The starting design, a 75-residue minibinder, was modelled against an alpha/beta fold hydrolase from a Saprospiraceae bacterium. Its first strand paired with a strand near the end of the target sequence, and its first helix lay across that strand and a neighboring target helix. All structures and binding effects described here were computed, not measured.

Target: MVTAQEYRFVEIQDGQLGFRTYGSGDPLLIINGSPGNGSDDNIFLAKKLSKHFQTIIFDYRGTGASYINKIDSNSITFEKMVTDIEKVRIGLGVKKWNVLGHGFGGLIATQYASKYPENIKRFTINRLKLKLIKIYN

Starting design: STIDVDVNISLVNDDDGVVIDANVEPENGEELDPADVEQLKDMLVEFGQRVSGQPEPVYVDIETDPLRFRIRFNR

Folding the sequences together gives this model.
Amino acid sequence: MVTAQEYRFVEIQDGQLGFRTYGSGDPLLIINGSPGNGSDDNIFLAKKLSKHFQTIIFDYRGTGASYINKIDSNSITFEKMVTDIEKVRIGLGVKKWNVLGHGFGGLIATQYASKYPENIKRFTINRLKLKLIKIYN
Amino acid sequence: STIDVDVNISLVNDDDGVVIDANVEPENGEELDPADVEQLKDMLVEFGQRVSGQPEPVYVDIETDPLRFRIRFNR
């Protein structure tokens, strides 16, 4: 069982975040589209793209190999999820990376790119769901 | 009331600037009126402003059927 599911970890505010990398070369972050699950569903895509990239997948705080002291509405926020991603970038020593998001992962990707625009090379989002609000003003 | 849309976004960020390409599809076959399109444009422009650090795009192209945006910021 050589190299299967080898997790690496970075410290986060109230726990640790688990991530995995595949391949080498141009870094590509793949952000999981399901906030309640770990990143196992993205292993196939990460390995497939690793022919051309160093792909990175991670488990959202409180899922998979990632843990925090308490899971509630104060510990699971967009801001903390975005900050977690930046800690992975720093832990890997990556200066700039490409970002791929799907669904919910697309939302997190846009928040990350807005907060850390200097760290983005290319950015792709598939099937980001948005609500347009009609409000009288 | 709200209208749900699916968005696909591609952004390239390099030394010369930022280019955003976006495709938008309303869910459930609903149609977007001009105010909805303007709202989407404003959101994409704001996103591009944040990534590029530039106050204004040099180019905004909007195509309909299907709805597509191409937005460019120069550095």

Binder residues are numbered 1 to 75, and every target residue mentioned is numbered 110 or higher. Backbone hydrogen bonds ran from binder S1 to N13, with I3, V5, V7, I9 and L11 also packing against the target. The starting design was the first parent sequence, and substitutions were carried forward only where stated.

Trial 1 combined S10G, E27L, L40F and F47H. S10 had grazed F123, E27 had formed a salt bridge with K129, L40 had touched L132, and F47 had rested on T110, A113 and F123. After these substitutions, the binder was predicted to bind far more loosely. No reliable pose emerged, leaving the responsible change unidentified.

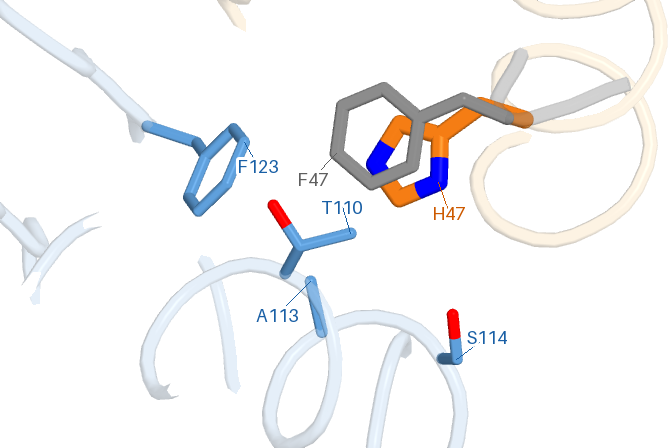
F47H beside target T110, A113 and F123, with the old side chain gray, the new one orange and target residues blue. Here and below, any dashes link polar atoms that lie close in one sampled model; a bond that most other predictions lack is treated as absent in the text.

Trial 2 introduced T2E, V12D, F47Q and R50N, where the old residues had packed against I133, R122, the T110/A113/F123 patch and S114, respectively. The set was computed to be neutral for binding. E2 shifted to K131, D12 formed a salt bridge with R122, Q47 hydrogen-bonded to the T110 backbone and S114, and N50 also bonded to S114. These polar contacts may have offset the lost aromatic packing.

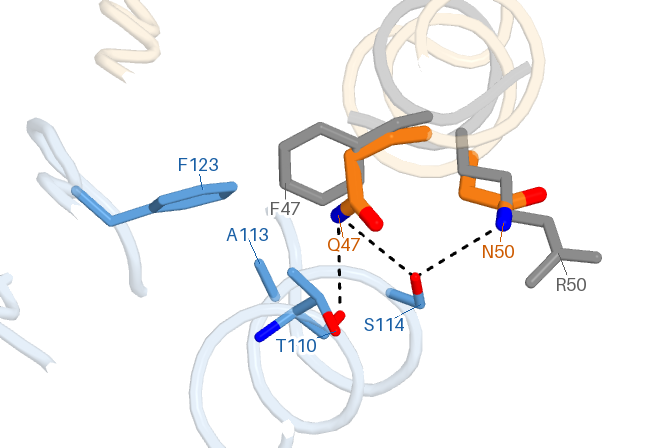
F47Q and R50N with target T110, A113, S114 and F123.

Trial 3 paired S10H, at the edge of F123, with V51I, in a helix position touching A113 and P117. The predicted outcome was no real change in binding. H10 hydrogen-bonded to T124 and I51 kept the valine's partners, while R50 left S114, possibly an even exchange.

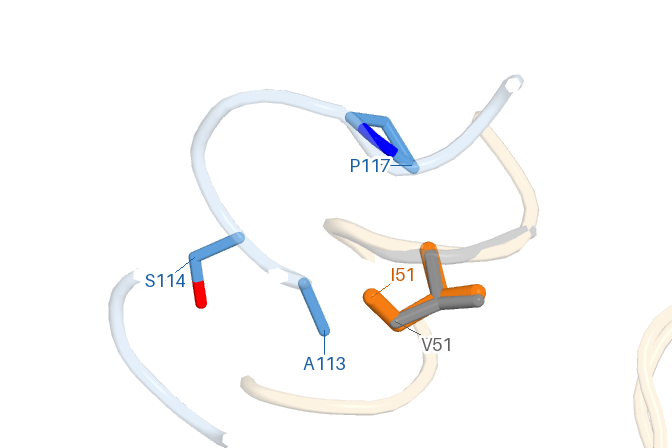
V51I with target A113, S114 and P117.

Trial 4 made I3K, V5M, N8G and V12T. I3 had packed on K134, V5 on L130 and L132, and V12 on R122, while N8 had hydrogen-bonded to the R127 backbone. By prediction, the set probably impaired binding. M5 kept its contacts, but K3 placed a positive charge near K134, T12 only brushed R122, and both G8 and V7 lacked their bonds to R127. Repulsion and weaker strand pairing were plausible causes.

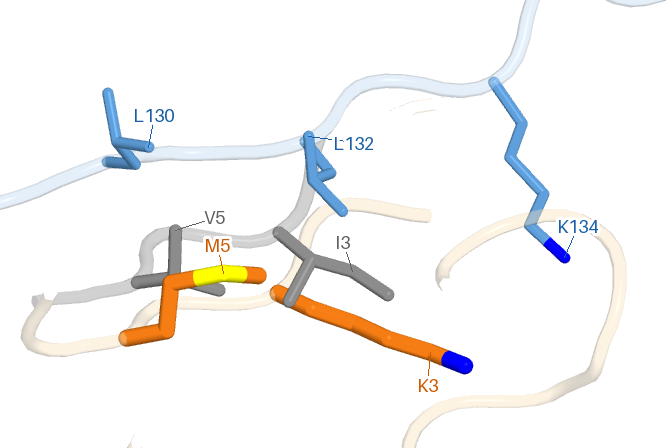
V5M and I3K with target L130, L132 and K134.

Trial 5 combined V7I, N8W, N13D and F47M. V7 had packed on L130, N8 had bonded to R127, N13 to the backbone of P117, I120 and K121, and F47 had covered F123. After these changes, much looser binding was expected. The complex could not be modelled with confidence. Aspartate cannot donate side-chain hydrogen bonds as asparagine does, which may have mattered at position 13.

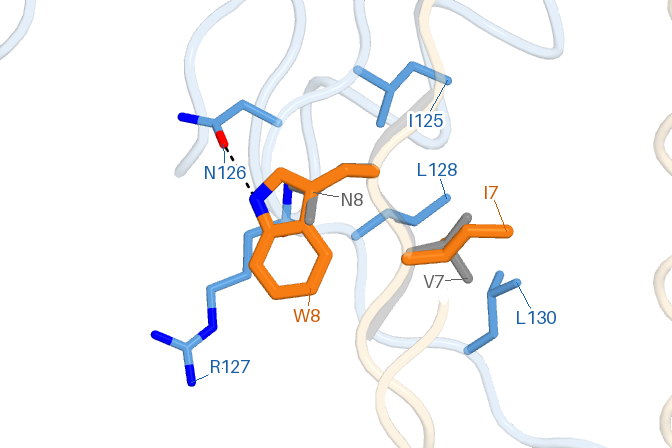
V7I and N8W with target I125, N126, R127, L128 and L130.

Trial 6 made I3W and Q39V, replacing residues that had packed on K134 and L132, respectively. The pair was predicted to be unfavorable for binding. W3 retained the isoleucine's contacts, whereas V39 made no lasting contact, perhaps being too short to reach from the helix.

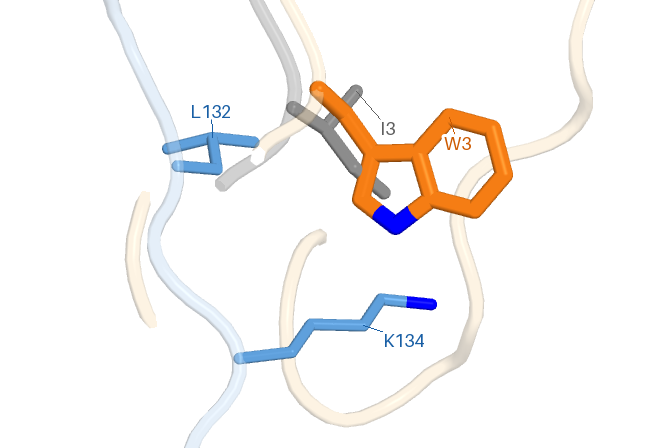
I3W with target L132 and K134.

Trial 7 paired V5I, over L130 and L132, with L11A, over F123. The computed outcome was a loss of binding. Both kept their backbone bonds, but I5 packed only on L130. A11 still touched F123, though a methyl group presumably buried less of the ring.

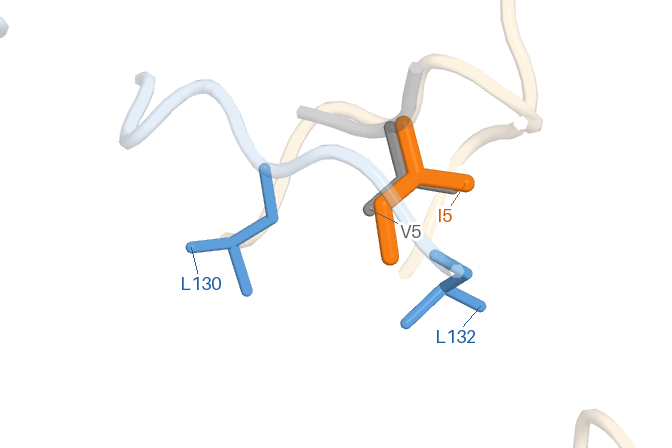
V5I with target L130 and L132.

Trial 8 introduced S1D and L11E. S1 had made a backbone bond with K134, and L11 had packed on F123. The pair probably impaired binding severely, according to the prediction. No dependable pose was found; a charge against the hydrophobic F123 ring was a likely liability.

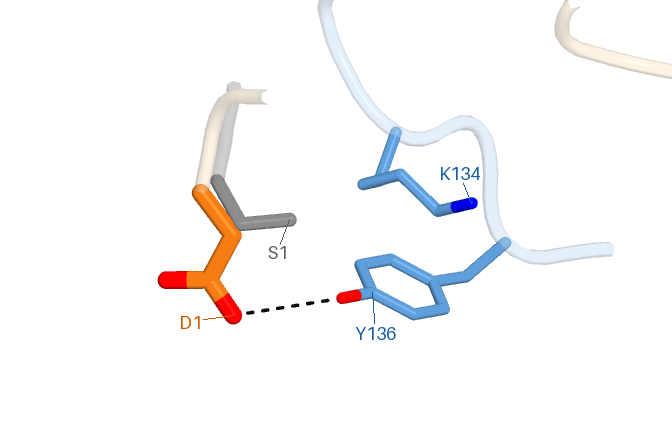
S1D with target K134 and Y136.

Trial 9 combined V5I, V7I, I9A and L67V. V5 had touched L130 and L132, V7 had touched L130, and I9 had touched I125, while L67 lay in a loop without steady target contact. After these substitutions, the binder was predicted to bind tighter, and the variant became the parent sequence. The strand positions kept their partners, D6 gained a salt bridge with R127, Q39 reached I135, and R50 left S114. More bulk near L130 and less near I125 may have seated the strand better, although no substitution was isolated.

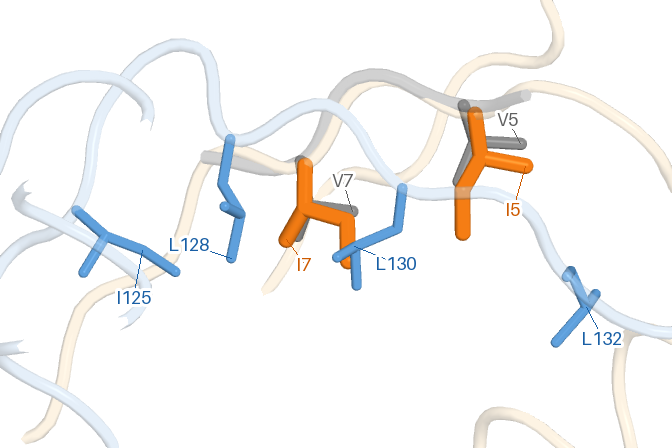
V7I and V5I with target I125, L128, L130 and L132.

Trial 10 made D6N, I7P, E27M and E31Y. D6 had formed salt bridges with R127 and K129, E27 with K129, and I7 had paired with the R127 and L128 backbone; E31 had no stable partner. The set was computed to be strongly unfavorable for binding. It gave no credible pose. Proline lacks the amide hydrogen used in strand pairing, and the loss of acidic partners for the target's basic residues may have added to the damage.

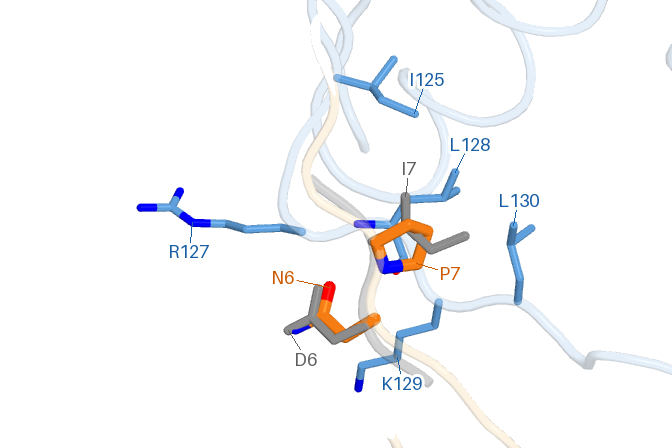
I7P and D6N with target R127, L128, K129 and L130.

Trial 11 paired Q39A with R50E. Q39 had packed on L132 and I135 and hydrogen-bonded to the I133 backbone, whereas R50 had only skimmed S114 and P117. The predicted outcome was a loss of binding. E50 bonded to S114, but A39 scarcely reached the target and D6 lost R127. Like valine, alanine seemed too short to replace the glutamine.

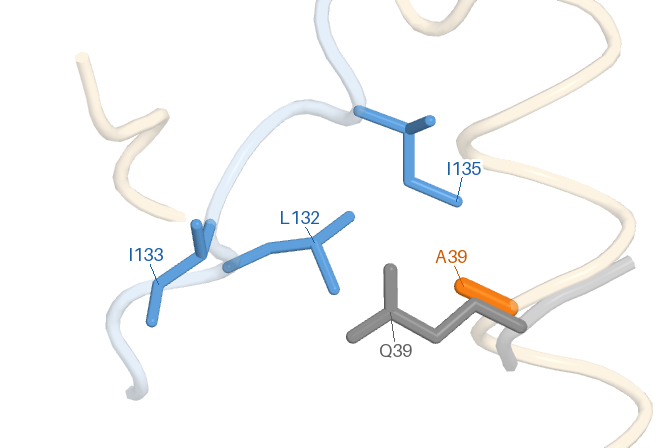
Q39A with target L132, I133 and I135.

Trial 12 combined L11W, D36Y, Q39L and L40T. L11 had covered F123, the other three had all touched L132, and D36 had formed a salt bridge with K134. The set was expected to impair binding greatly. No pose could be trusted; crowding at F123 and disrupted helix contacts around L132 were both possible causes.

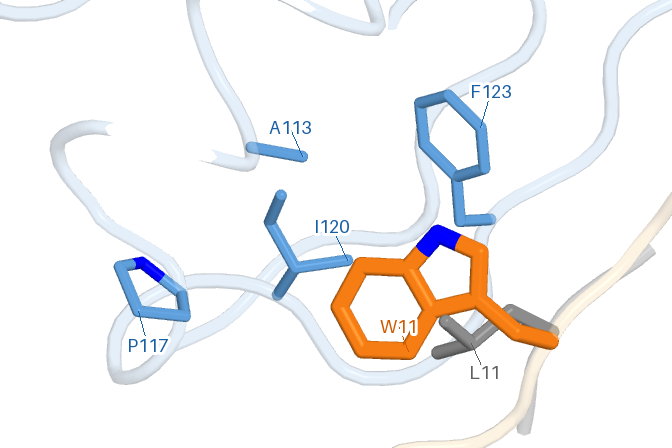
L11W with target A113, P117, I120 and F123.

Trial 13 made T2Y and A9L, where T2 had touched K131 and I133 and A9 had touched I125. After both changes, the modelled binder likely bound more loosely. Y2 kept only K131. L9 retained its backbone bond but packed on F123 instead of I125, suggesting that leucine fitted poorly in the alanine's place.

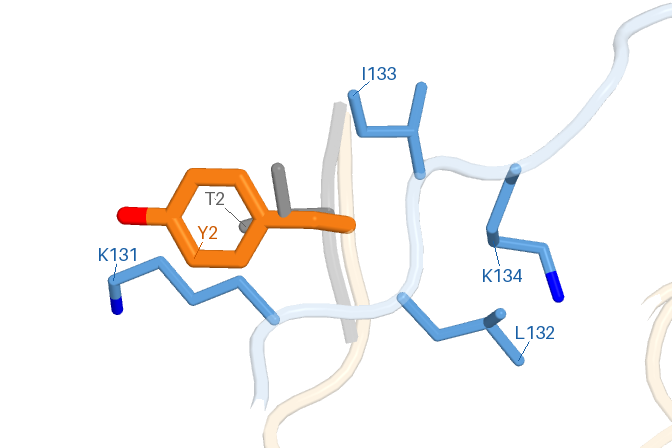
T2Y with target K131, L132, I133 and K134.

Trial 14 introduced I7D and A9W at the residues packing on L130 and I125. The pair was predicted to be highly unfavorable for binding. The variant had no well-defined pose, plausibly because it put a charge against a leucine and a large ring in a confined site.

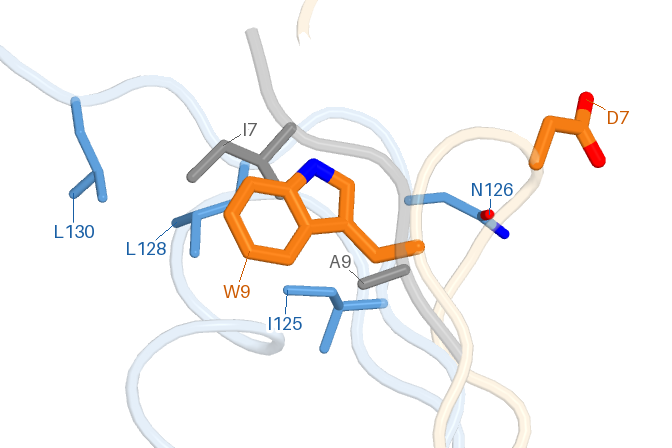
A9W and I7D with target I125, L128 and L130, the variant overlaid on the parent's pose.

Trial 15 combined D4E, N8Y, A9K and V12Q. D4 had formed a salt bridge with K131, N8 had bonded to R127, and A9 and V12 had packed on I125 and R122. The computed outcome was a large loss of binding. The binder's placement was uncertain, but a lysine facing hydrophobic I125 and the removal of the N8 amide were candidate causes.

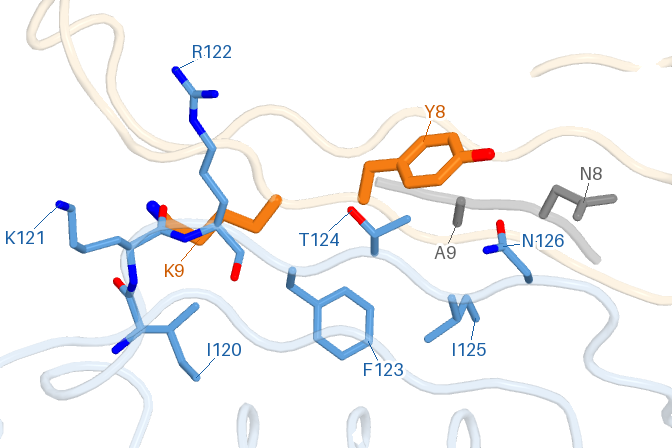
A9K and N8Y with target F123, T124, I125 and N126, the variant overlaid on the parent's pose.

Trial 16 paired L11N, over F123, with E31D, in a loop without persistent target contact. By prediction, the pair probably impaired binding severely. No reliable complex was obtained. Since E31 had contributed little directly, the polar side chain at position 11 was the likelier cause.

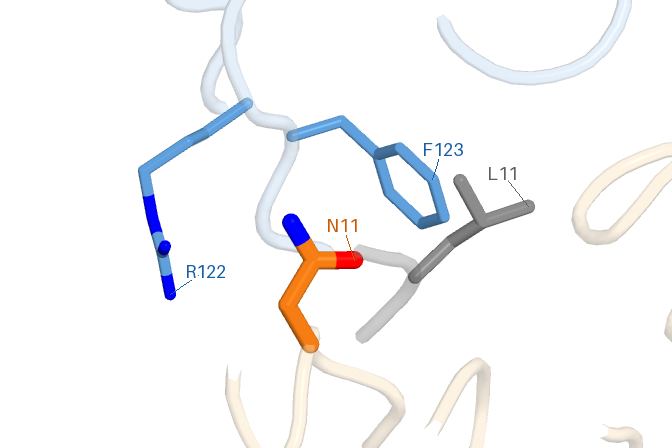
L11N with target R122 and F123.

Trial 17 made I5L, N8E, V12F and M43Q. I5 had spanned L130 and L132, N8 had bonded to R127, V12 had touched R122, and M43 had grazed L132. After these changes, far looser binding was predicted. F12 kept R122, but L5 lost its packing on L130, E8 lay against N126 without the R127 bond, and Q43 left the target. The S1–Y136 hydrogen bond and D33–K134 salt bridge also disappeared, suggesting loosening at several points.

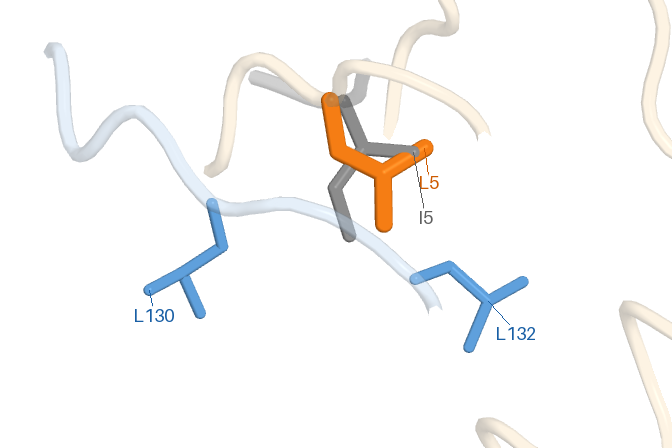
I5L with target L130 and L132.

Trial 18 combined A9P, L11M, V12T and Q39K. The first three positions had packed on I125, F123 and R122, and Q39 on L132 and I135. The set was computed to be unfavorable for binding. P9, M11 and T12 kept their partners, but K39 retained only the bond to I133, and I7 lost its backbone bond to R127. Reduced helix packing and strain from the proline could each have contributed.

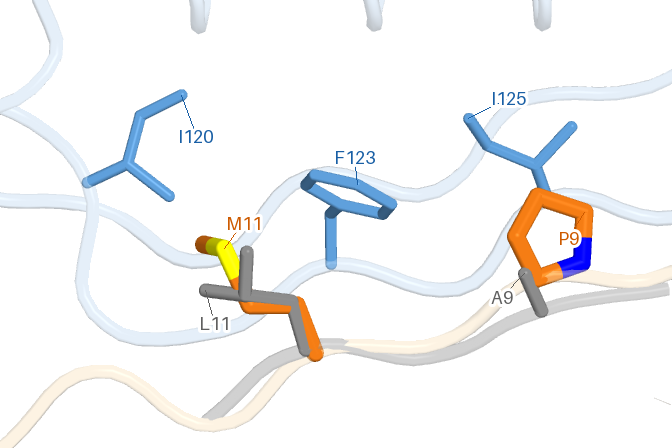
L11M and A9P with target I120, F123 and I125.

Trial 19 paired L32F, in a loop that had brushed L132, with V51I, which replaced a residue now packing only on P117. The predicted outcome was a gain in binding, and both were retained. F32 made no steady contact, while I51 spanned A113 and P117. A35, M43 and R50 gained packing on Y136, L132 and S114, although the S1–Y136, T2–K131 and D33–K134 contacts were lost. The helix may have settled closer, but V51I had brought no net gain in trial 3, so it could not be credited alone.

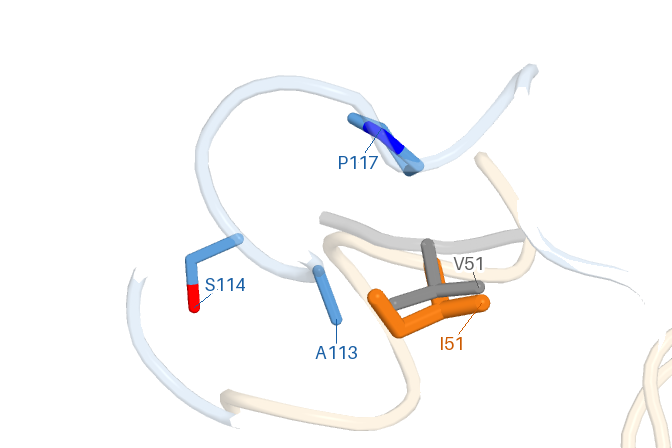
V51I with target A113, S114 and P117.

This variant was the best overall, carrying V5I, V7I, I9A, L32F, V51I and L67V. It had a confidently modelled interface and was predicted to bind far better than the starting design.

Final design: STIDIDINASLVNDDDGVVIDANVEPENGEEFDPADVEQLKDMLVEFGQRISGQPEPVYVDIETDPVRFRIRFNR

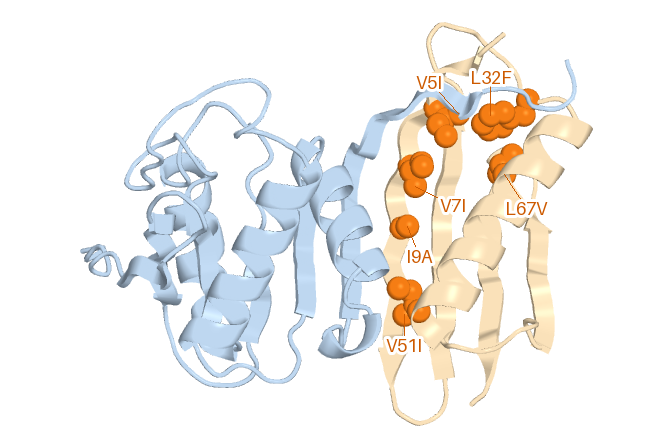
The final complex, with the target pale blue, the binder pale orange and side chains that differ from the start as orange spheres.

The predictions favored a binder strand paired continuously with target K121 to K134, with hydrophobic side chains on one face: isoleucine at 3, 5 and 7 against K134, L132 and L130, alanine at 9 against I125, and leucine at 11 against F123. The best design also kept acidic D4, D6, E27 and D36 opposite K131, R127, K129 and K134, and asparagines at 8 and 13 bonded to the target backbone. On the helix, the predictions favored glutamine at 39, reaching L132 to I135, with hydrophobic residues at 40, 43 and 51; positions 47 and 50 tolerated polar amides in one combination. They disfavored proline within the strand, charged or polar residues at 7, 9 and 11, large rings at 9 and 11, a positive charge beside K134, and short side chains at 39. Because every trial changed several residues, these preferences remained inferences from combinations.